The surface this nanobody covers is a patch of loops, with a few helix and strand residues, on dihydroorotate dehydrogenase from Hyphomicrobiales. It mixes charged and hydrophobic side chains. Every structure and outcome here is a model's prediction, not an experimental result.

Target, possibly one domain of the protein: MPTRQGEKPKMELIYKIAPAALWRQAQDRGRFDGSAVDLKDGFIHFSTAAQVEETARLHFAGLPDLVLIAVNATKLGADLRFEASRGGALFPHLYAPLPLDSVASVKRIPRGADGGHDFSGLIDAPAS

Starting binder: QVQLQESGGGLVQAGGSLRLSCAASGSSFTFNIMGWYRQAPGKLRELVAAIASAGLTYYADSVKGRFTISRDNAKNTVYLQMNSLKAEDTAVYYCNAKRYSGGRVYDYWGQGTQVTVSS

The two are predicted to dock like this:
Amino acid sequence: MPTRQGEKPKMELIYKIAPAALWRQAQDRGRFDGSAVDLKDGFIHFSTAAQVEETARLHFAGLPDLVLIAVNATKLGADLRFEASRGGALFPHLYAPLPLDSVASVKRIPRGADGGHDFSGLIDAPAS
Amino acid sequence: QVQLQESGGGLVQAGGSLRLSCAASGSSFTFNIMGWYRQAPGKLRELVAAIASAGLTYYADSVKGRFTISRDNAKNTVYLQMNSLKAEDTAVYYCNAKRYSGGRVYDYWGQGTQVTVSS
């Protein structure tokens, strides 16, 4: 059976918003254990591409020096679960520390003139 | 079977200090997260401080700068140093430990220790 040439690996991205200082600490430690709310809840909260801007508005408004951590969900296995949260929508929850080799990119989230977080060019949309 | 044993609670004057300890027995593993919750009469239990096995910490705003959480992974023990105590800190303090296993989190709780801060 012929194999298609040039096929790229499937990558499904999920996103974590975190203070840049927290991420630097995780890099120094070799693992990311989450943020304050993740320690409280006992799993790391992520957002899908469709959810992340609302997450920023609801939970990070006015906070400077944030990074957007894009994670390849296919590398997380059974520890990643999609569970109902705000508004009944399913959100990715990771029941383990985040392996740093699952991270696809880390980008600073700039703030616009209105103080809001600007996600222009930061979120990869799936091809239709 | 996992058991958590708190110690170090008691009566202290406002401005004073206490050090809480919580030792876990009956496990052969390091807990992913250990922490302290508190519950005052008529209030919901609230998280005071938490610490991950690699050392990341969390503090409630009401205790930042006054309380310090630490842990000794070899002893499966978590500590809470409580300085500059206020009457509002009066509560039962509960030790909590969390383990990730099979895509789930398992919670373990101590029986609680009373902290009473007098004016």
């Amino acid at each position: 059976m012929p194999t298609r040439q040039g096929e790229k690996p499937k990558m499904e991205l999920i996103y974590k918003i975190a203070p840049a200082a927290l991420w630097r600490q995780a890099q120094d430690r070799g693992r990311f254990d989450g943020s304050a709310v993740d320690l409280k809840d006992g799993f790391i909260h992520f957002s899908t591409a469709a959810q992340v801007e609302e997450t920023a508005r609801l939970h990070f408004a006015g906070l400077p020096d944030l990074v957007l951590i894009a994670v390849n969900a296919t590398k997380l296995g059974a520890d990643l679960r999609f569970e109902a949260s705000r508004g009944g929508a399913l959100f990715p929850h990771l029941y383990a520390p985040l392996p740093l080799d699952s991270v696809a990119s880390v980008k600073r989230i700039p703030r616009g003139a209105d103080g809001g977080h600007d996600f222009s060019g930061l979120i990869d949309a799936p091809a239709s | 079977q996992v058991q958590l044993q708190e110690s170090g609670g008691g009566l202290v004057q406002a401005g004073g200090s206490l050090r809480l300890s919580c030792a876990a027995s009956g496990s052969s593993f390091t807990f992913n997260i250990m922490g302290w919750y508190r519950q005052a009469p008529g209030k919901l239990r609230e998280l005071v401080a938490a610490i991950a096995s690699a050392g990341l910490t969390y503090y409630a705003d009401s205790v930042k700068g006054r309380f310090t959480i630490s842990r000794d992974n070899a002893k499966n023990t978590v500590y809470l140093q409580m300085n500059s105590l206020k009457a509002e800190d009066t509560a039962v303090y509960y030790c909590n430990a969390k383990r990730y296993s099979g895509g789930r989190v398992y919670d373990y709780w101590g029986q609680g220790t009373q902290v009473t801060v007098s004016s």

Numbering runs sequentially along each chain, not by an antibody scheme. Each trial edits the parent, the best binder so far, in one of its binding loops: CDR1, CDR2 or CDR3.

Problem: The binder's Val105, in CDR3, rests against target Tyr95. Should Val105Ala be considered a gain-of-binding edit?

Solution: Yes, it is predicted to gain binding, and it is carried forward. Alanine still meets Tyr95, although binder Gly103 loses a backbone hydrogen bond to target Arg81. A smaller side chain may let the loop settle more comfortably.

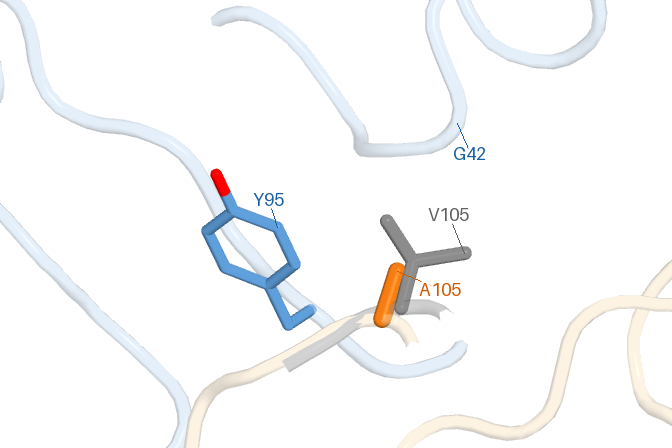
Val105Ala beside target Gly42 and Tyr95, with the old side chain gray, the new one orange and target residues blue. Throughout, dashed lines are the polar contacts of just the one model drawn; the text goes by what most predictions agree on, which may be fewer bonds.

Problem: Gly103, in CDR3, grazes target Ala78, Asp79, Arg81 and Tyr95. Is Gly103Asp a gain, a loss or neutral?

Solution: A large predicted loss, and the parent stays. No reliable bound arrangement emerges. Aspartate could in principle pair with Arg81, but the loop may need glycine's small size or backbone freedom.

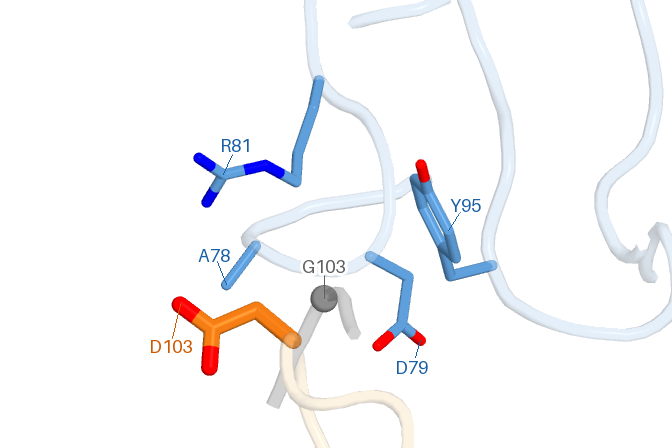
Gly103Asp laid onto the parent's pose, near target Ala78, Asp79, Arg81 and Tyr95.

Problem: Tyr58, in CDR2, lies against target Ala36, Leu39 and Lys40. Which should bind more strongly, Tyr58Asp or the parent?

Solution: The parent, by a wide computed margin. The variant cannot be placed with confidence. A short, charged side chain probably cannot cover this helical patch as a ring does, even with Lys40 nearby.

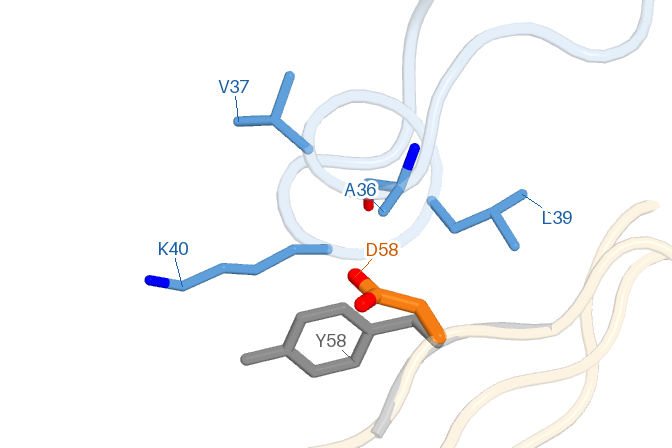
Tyr58Asp laid onto the parent's pose, near target Ala36, Leu39 and Lys40.

Problem: The parent's Ala105 touches target Tyr95. Does Ala105Asp retain, exceed or fall short of the parent's predicted binding?

Solution: It falls far short, with no dependable model of the complex. Valine and alanine both offer Tyr95 a nonpolar surface, whereas aspartate would likely pay to shed water beside the ring.

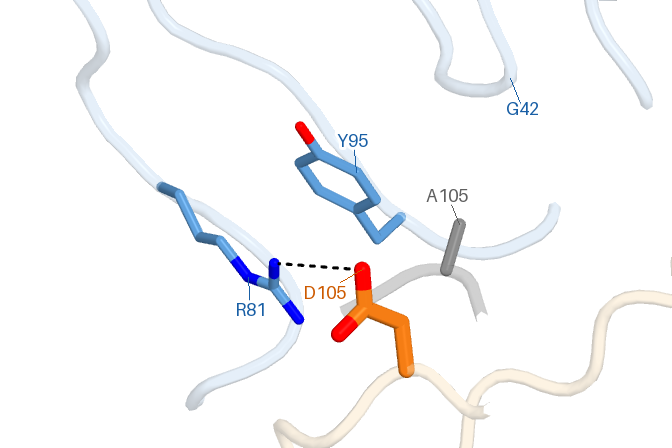
Ala105Asp with target Gly42, Arg81 and Tyr95.

Problem: Binder Gly103 still skims target Ala78, Asp79, Arg81 and Tyr95. How would binding shift with Gly103Asn?

Solution: It is predicted to weaken sharply, and the binder's placement becomes uncertain. Asparagine is uncharged, so charge alone cannot explain the aspartate result. Bulk or backbone restriction is the likelier shared cause.

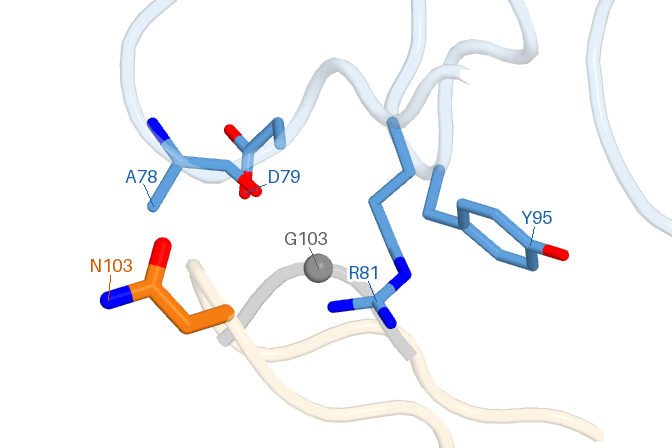
Gly103Asn laid onto the parent's pose, near target Ala78, Asp79, Arg81 and Tyr95.

Problem: Gly102, also in CDR3, brushes target Ala78 and Asp79. Does Gly102Ser count as a gain of binding?

Solution: No, predicted binding is about the same, and the edit is not kept. Serine touches the same residues just as lightly, suggesting that this position has room to spare but little to grip.

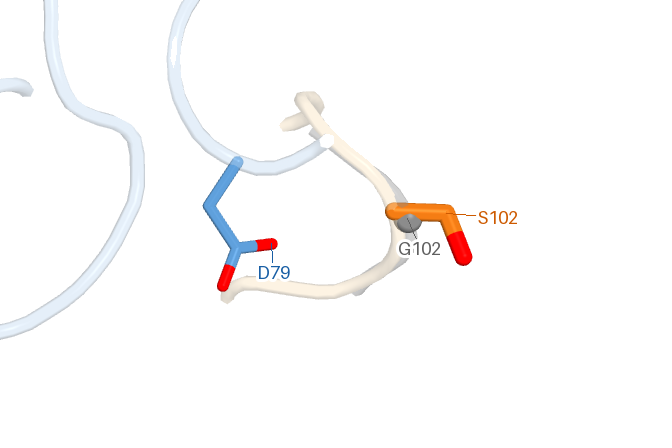
Gly102Ser beside target Asp79.

Problem: Tyr100, in CDR3, nestles against target Gly42, Tyr95, Ala96 and Pro97 and hydrogen-bonds to the Gly42 backbone. Would you label Tyr100Gly gain, loss or neutral?

Solution: Loss, and a large one in the prediction, which yields no convincing complex. Removing the side chain probably takes away an anchor that bridges two target loops.

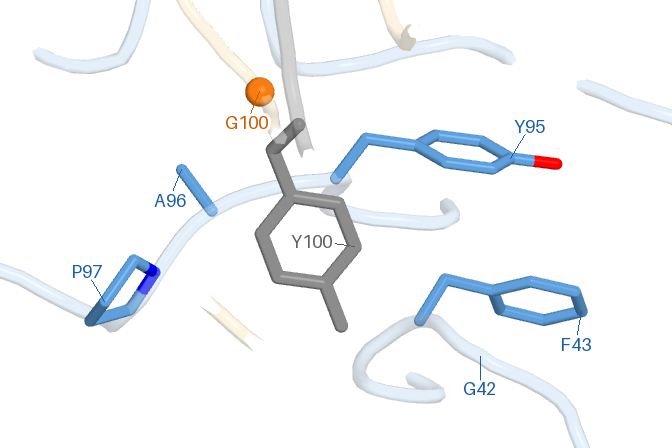
Tyr100Gly with target Gly42, Phe43, Tyr95, Ala96 and Pro97.

Problem: Ala52, in CDR2, sits against target Asp33 and Leu39. How does Ala52Leu rank against the parent?

Solution: The parent is predicted to bind far more strongly. The variant has no trustworthy pose, plausibly because leucine overfills a space suited to a methyl group.

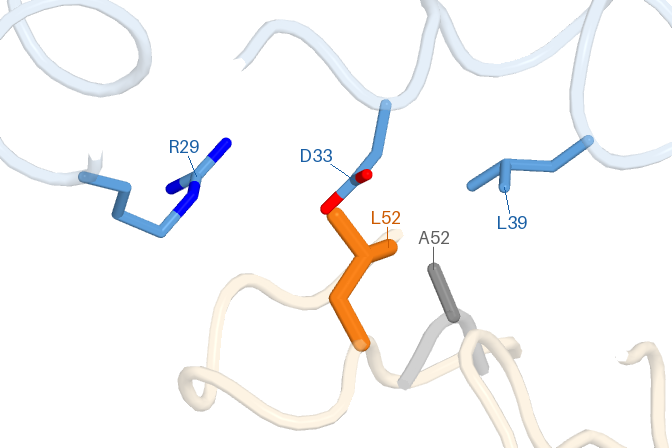
Ala52Leu with target Arg29, Asp33 and Leu39.

Problem: Binder Tyr100 spans target Gly42 and the stretch from Tyr95 to Pro97. Does Tyr100His match, exceed or fall short of the parent?

Solution: Its modelled binding falls far short. Histidine hydrogen-bonds to the backbones of target Gly42, Tyr95 and Ala96, and binder Ile33 now reaches Gly42. Yet of tyrosine's packing partners, histidine keeps only Tyr95. The added hydrogen bonds apparently cannot replace the larger ring's coverage.

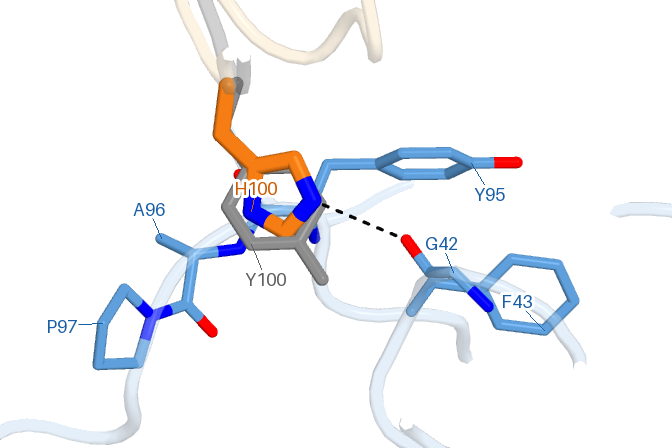
Tyr100His with target Gly42, Phe43, Tyr95, Ala96 and Pro97.

Problem: The binder's Ile33, in CDR1, leans on target Leu39. What happens to binding with Ile33Ala?

Solution: It is expected to weaken greatly, and no clear binding position is found. Alanine is probably too short to maintain the hydrophobic contact with Leu39.

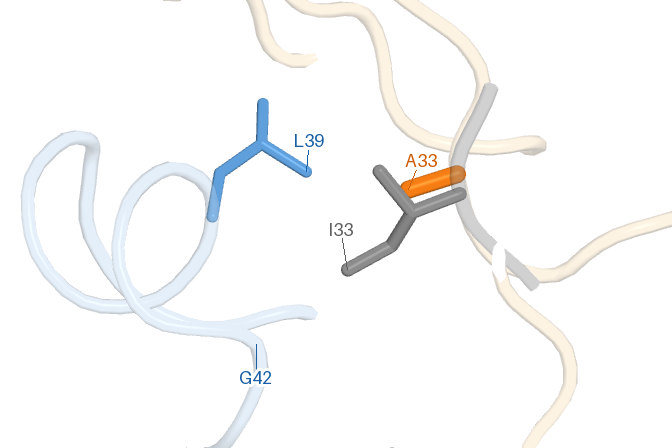
Ile33Ala with target Leu39 and Gly42.

Problem: Leu56, in CDR2, contacts target Asp33, Ser35 and Leu39. Should Leu56Arg be considered a gain-of-binding edit?

Solution: No, it loses much of its predicted binding. Arginine lies against target Leu22 and Leu39, leaving Asp33 and Ser35 and forming no salt bridge. A long, charged side chain seems ill suited to these leucines.

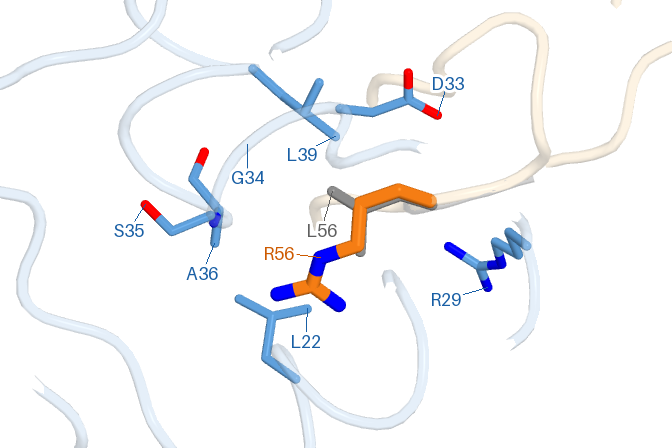
Leu56Arg with target Leu22, Asp33, Ser35 and Leu39.

Problem: Ser53, in CDR2, hydrogen-bonds to target Arg31. Is Ser53Val a gain, a loss or neutral?

Solution: A predicted gain, and this variant becomes the parent. Valine trades the hydrogen bond for packing against Arg31, while binder Tyr100 slips off target Pro97. Arginine offers nonpolar surface as well as charge, and covering it may be worth more than a bond that water can also supply.

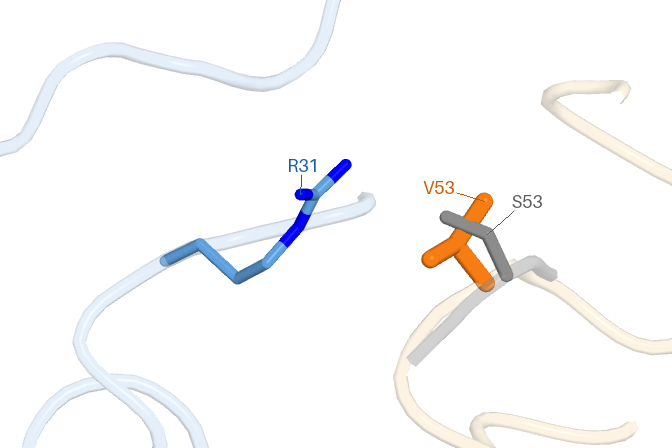
Ser53Val beside target Arg31.

Problem: In this parent, Leu56 meets target Gly34, Ser35 and Leu39. Which should bind more strongly, Leu56Val or the parent?

Solution: The variant appears stronger in the model and is carried forward. Valine contacts target Leu22, Ser35 and Leu39. Binder Ala50 and Ala54 gain contact with target Leu39 and Arg29 respectively, while binder Tyr58 leaves Leu39. A compact hydrophobic side chain may let CDR2 sit closer.

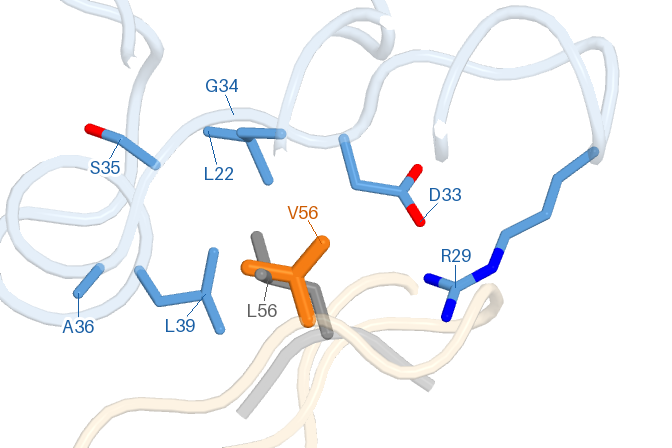
Leu56Val with target Leu22, Arg29, Gly34, Ser35 and Leu39.

Problem: With valines now at binder positions 53 and 56, Ala52 still touches target Asp33 and Leu39. Does Ala52Leu retain, exceed or fall short of this parent's binding?

Solution: It is again predicted to fall far short, without a credible bound structure. The neighbouring edits apparently open no room for leucine.

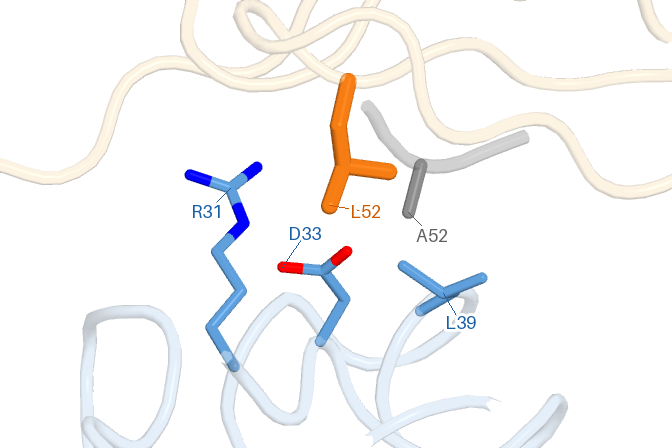
Ala52Leu with target Arg31, Asp33 and Leu39.

Problem: Binder Tyr58 now rests on target Ala36 and Lys40. How would binding shift with Tyr58Val?

Solution: The prediction is a steep weakening. Valine touches target Ala36 and Leu39 but misses Lys40. Binder Tyr100 regains target Pro97, yet binder Ala50, Val53 and Ala54 lose their packing against target Leu39, Arg31 and Arg29 respectively. Since aspartate also fares badly, the ring's reach and shape probably matter.

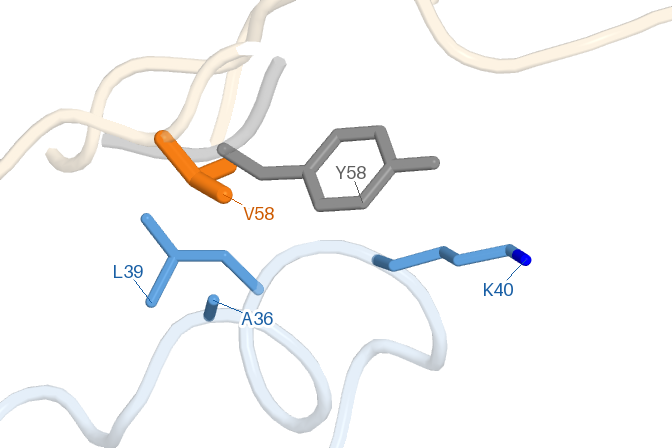
Tyr58Val with target Ala36, Leu39 and Lys40.

Problem: Ile51, in CDR2, makes only glancing contact with target Leu39. Is Ile51Gly a gain-of-binding edit?

Solution: No, computed binding is essentially unchanged, and the parent stays. Glycine is similarly marginal to Leu39, so this side chain seems to contribute little to the interface.

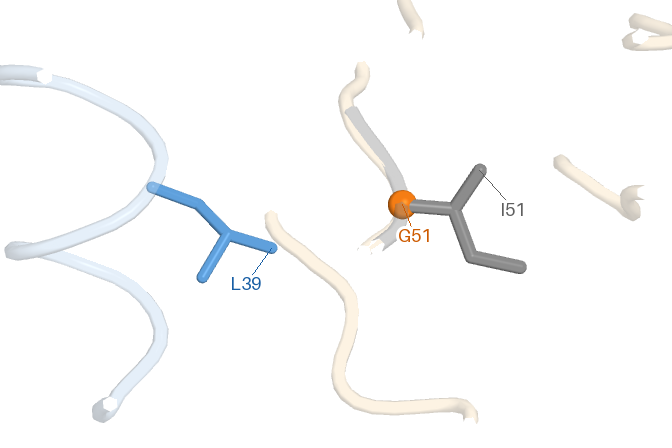
Ile51Gly beside target Leu39.

Problem: The backbone of binder Gly103 now hydrogen-bonds to target Asp79 and Arg81. Would you call Gly103Ala a gain, a loss or neutral?

Solution: A large predicted loss. Alanine presses against both residues but keeps only the bond to Arg81. Binder Ala50, Ala54 and Val56 also lose packing against target Leu39, Arg29 and Leu22 respectively. Even a methyl group may shift the whole binder, consistent with the aspartate and asparagine results.

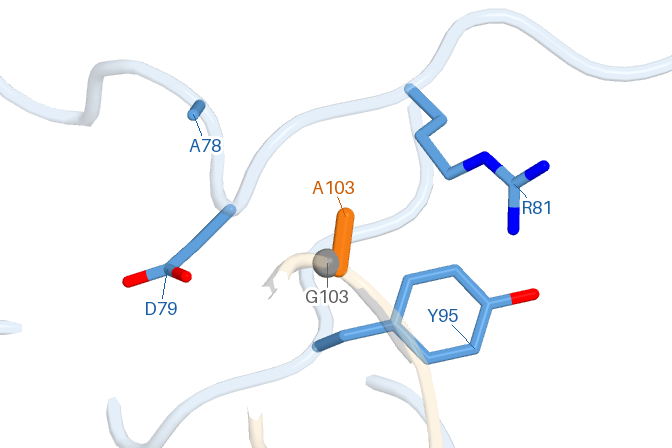
Gly103Ala with target Ala78, Asp79, Arg81 and Tyr95.

The best design overall is Ser53Val/Leu56Val/Val105Ala. It is predicted to bind far better than the starting nanobody, and its interface is modelled with confidence.

Final binder: QVQLQESGGGLVQAGGSLRLSCAASGSSFTFNIMGWYRQAPGKLRELVAAIAVAGVTYYADSVKGRFTISRDNAKNTVYLQMNSLKAEDTAVYYCNAKRYSGGRAYDYWGQGTQVTVSS

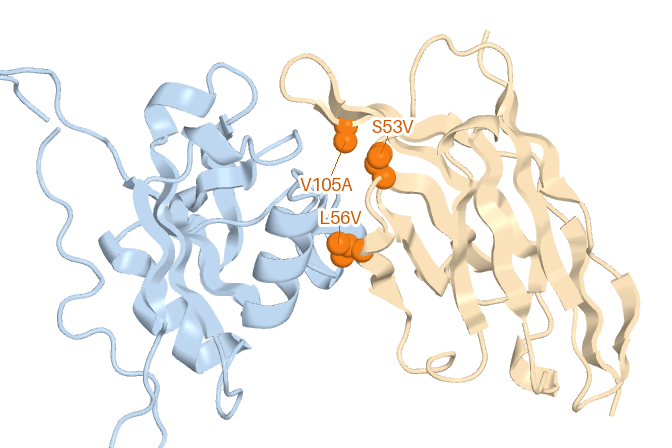
The final complex, with the target pale blue, the binder pale orange and the side chains of Ser53Val/Leu56Val/Val105Ala as orange spheres.

The predictions favor a binder that combines two tyrosines with compact, nonpolar neighbours. Binder Tyr100 covers target Gly42, Phe43, Tyr95 and Ala96, while binder Tyr58 covers target Ala36 and Lys40. Target Leu39 is a hydrophobic hub, surrounded by the binder's Ile33, Ala50, Ala52 and Val56. Among the side chains tried, the binder does best with isoleucine's reach at 33, alanine at 52 and 105, and valine at 53 and 56. At 103 the predictions favor glycine, whose backbone bonds to target Asp79 and Arg81.

They argue against shrinking either tyrosine or Ile33, adding bulk at 52 or 103, and placing arginine at 56 or aspartate at 58 or 105. Although this surface carries several charges, the modelled gains come with small hydrophobic side chains that appear to fit it closely.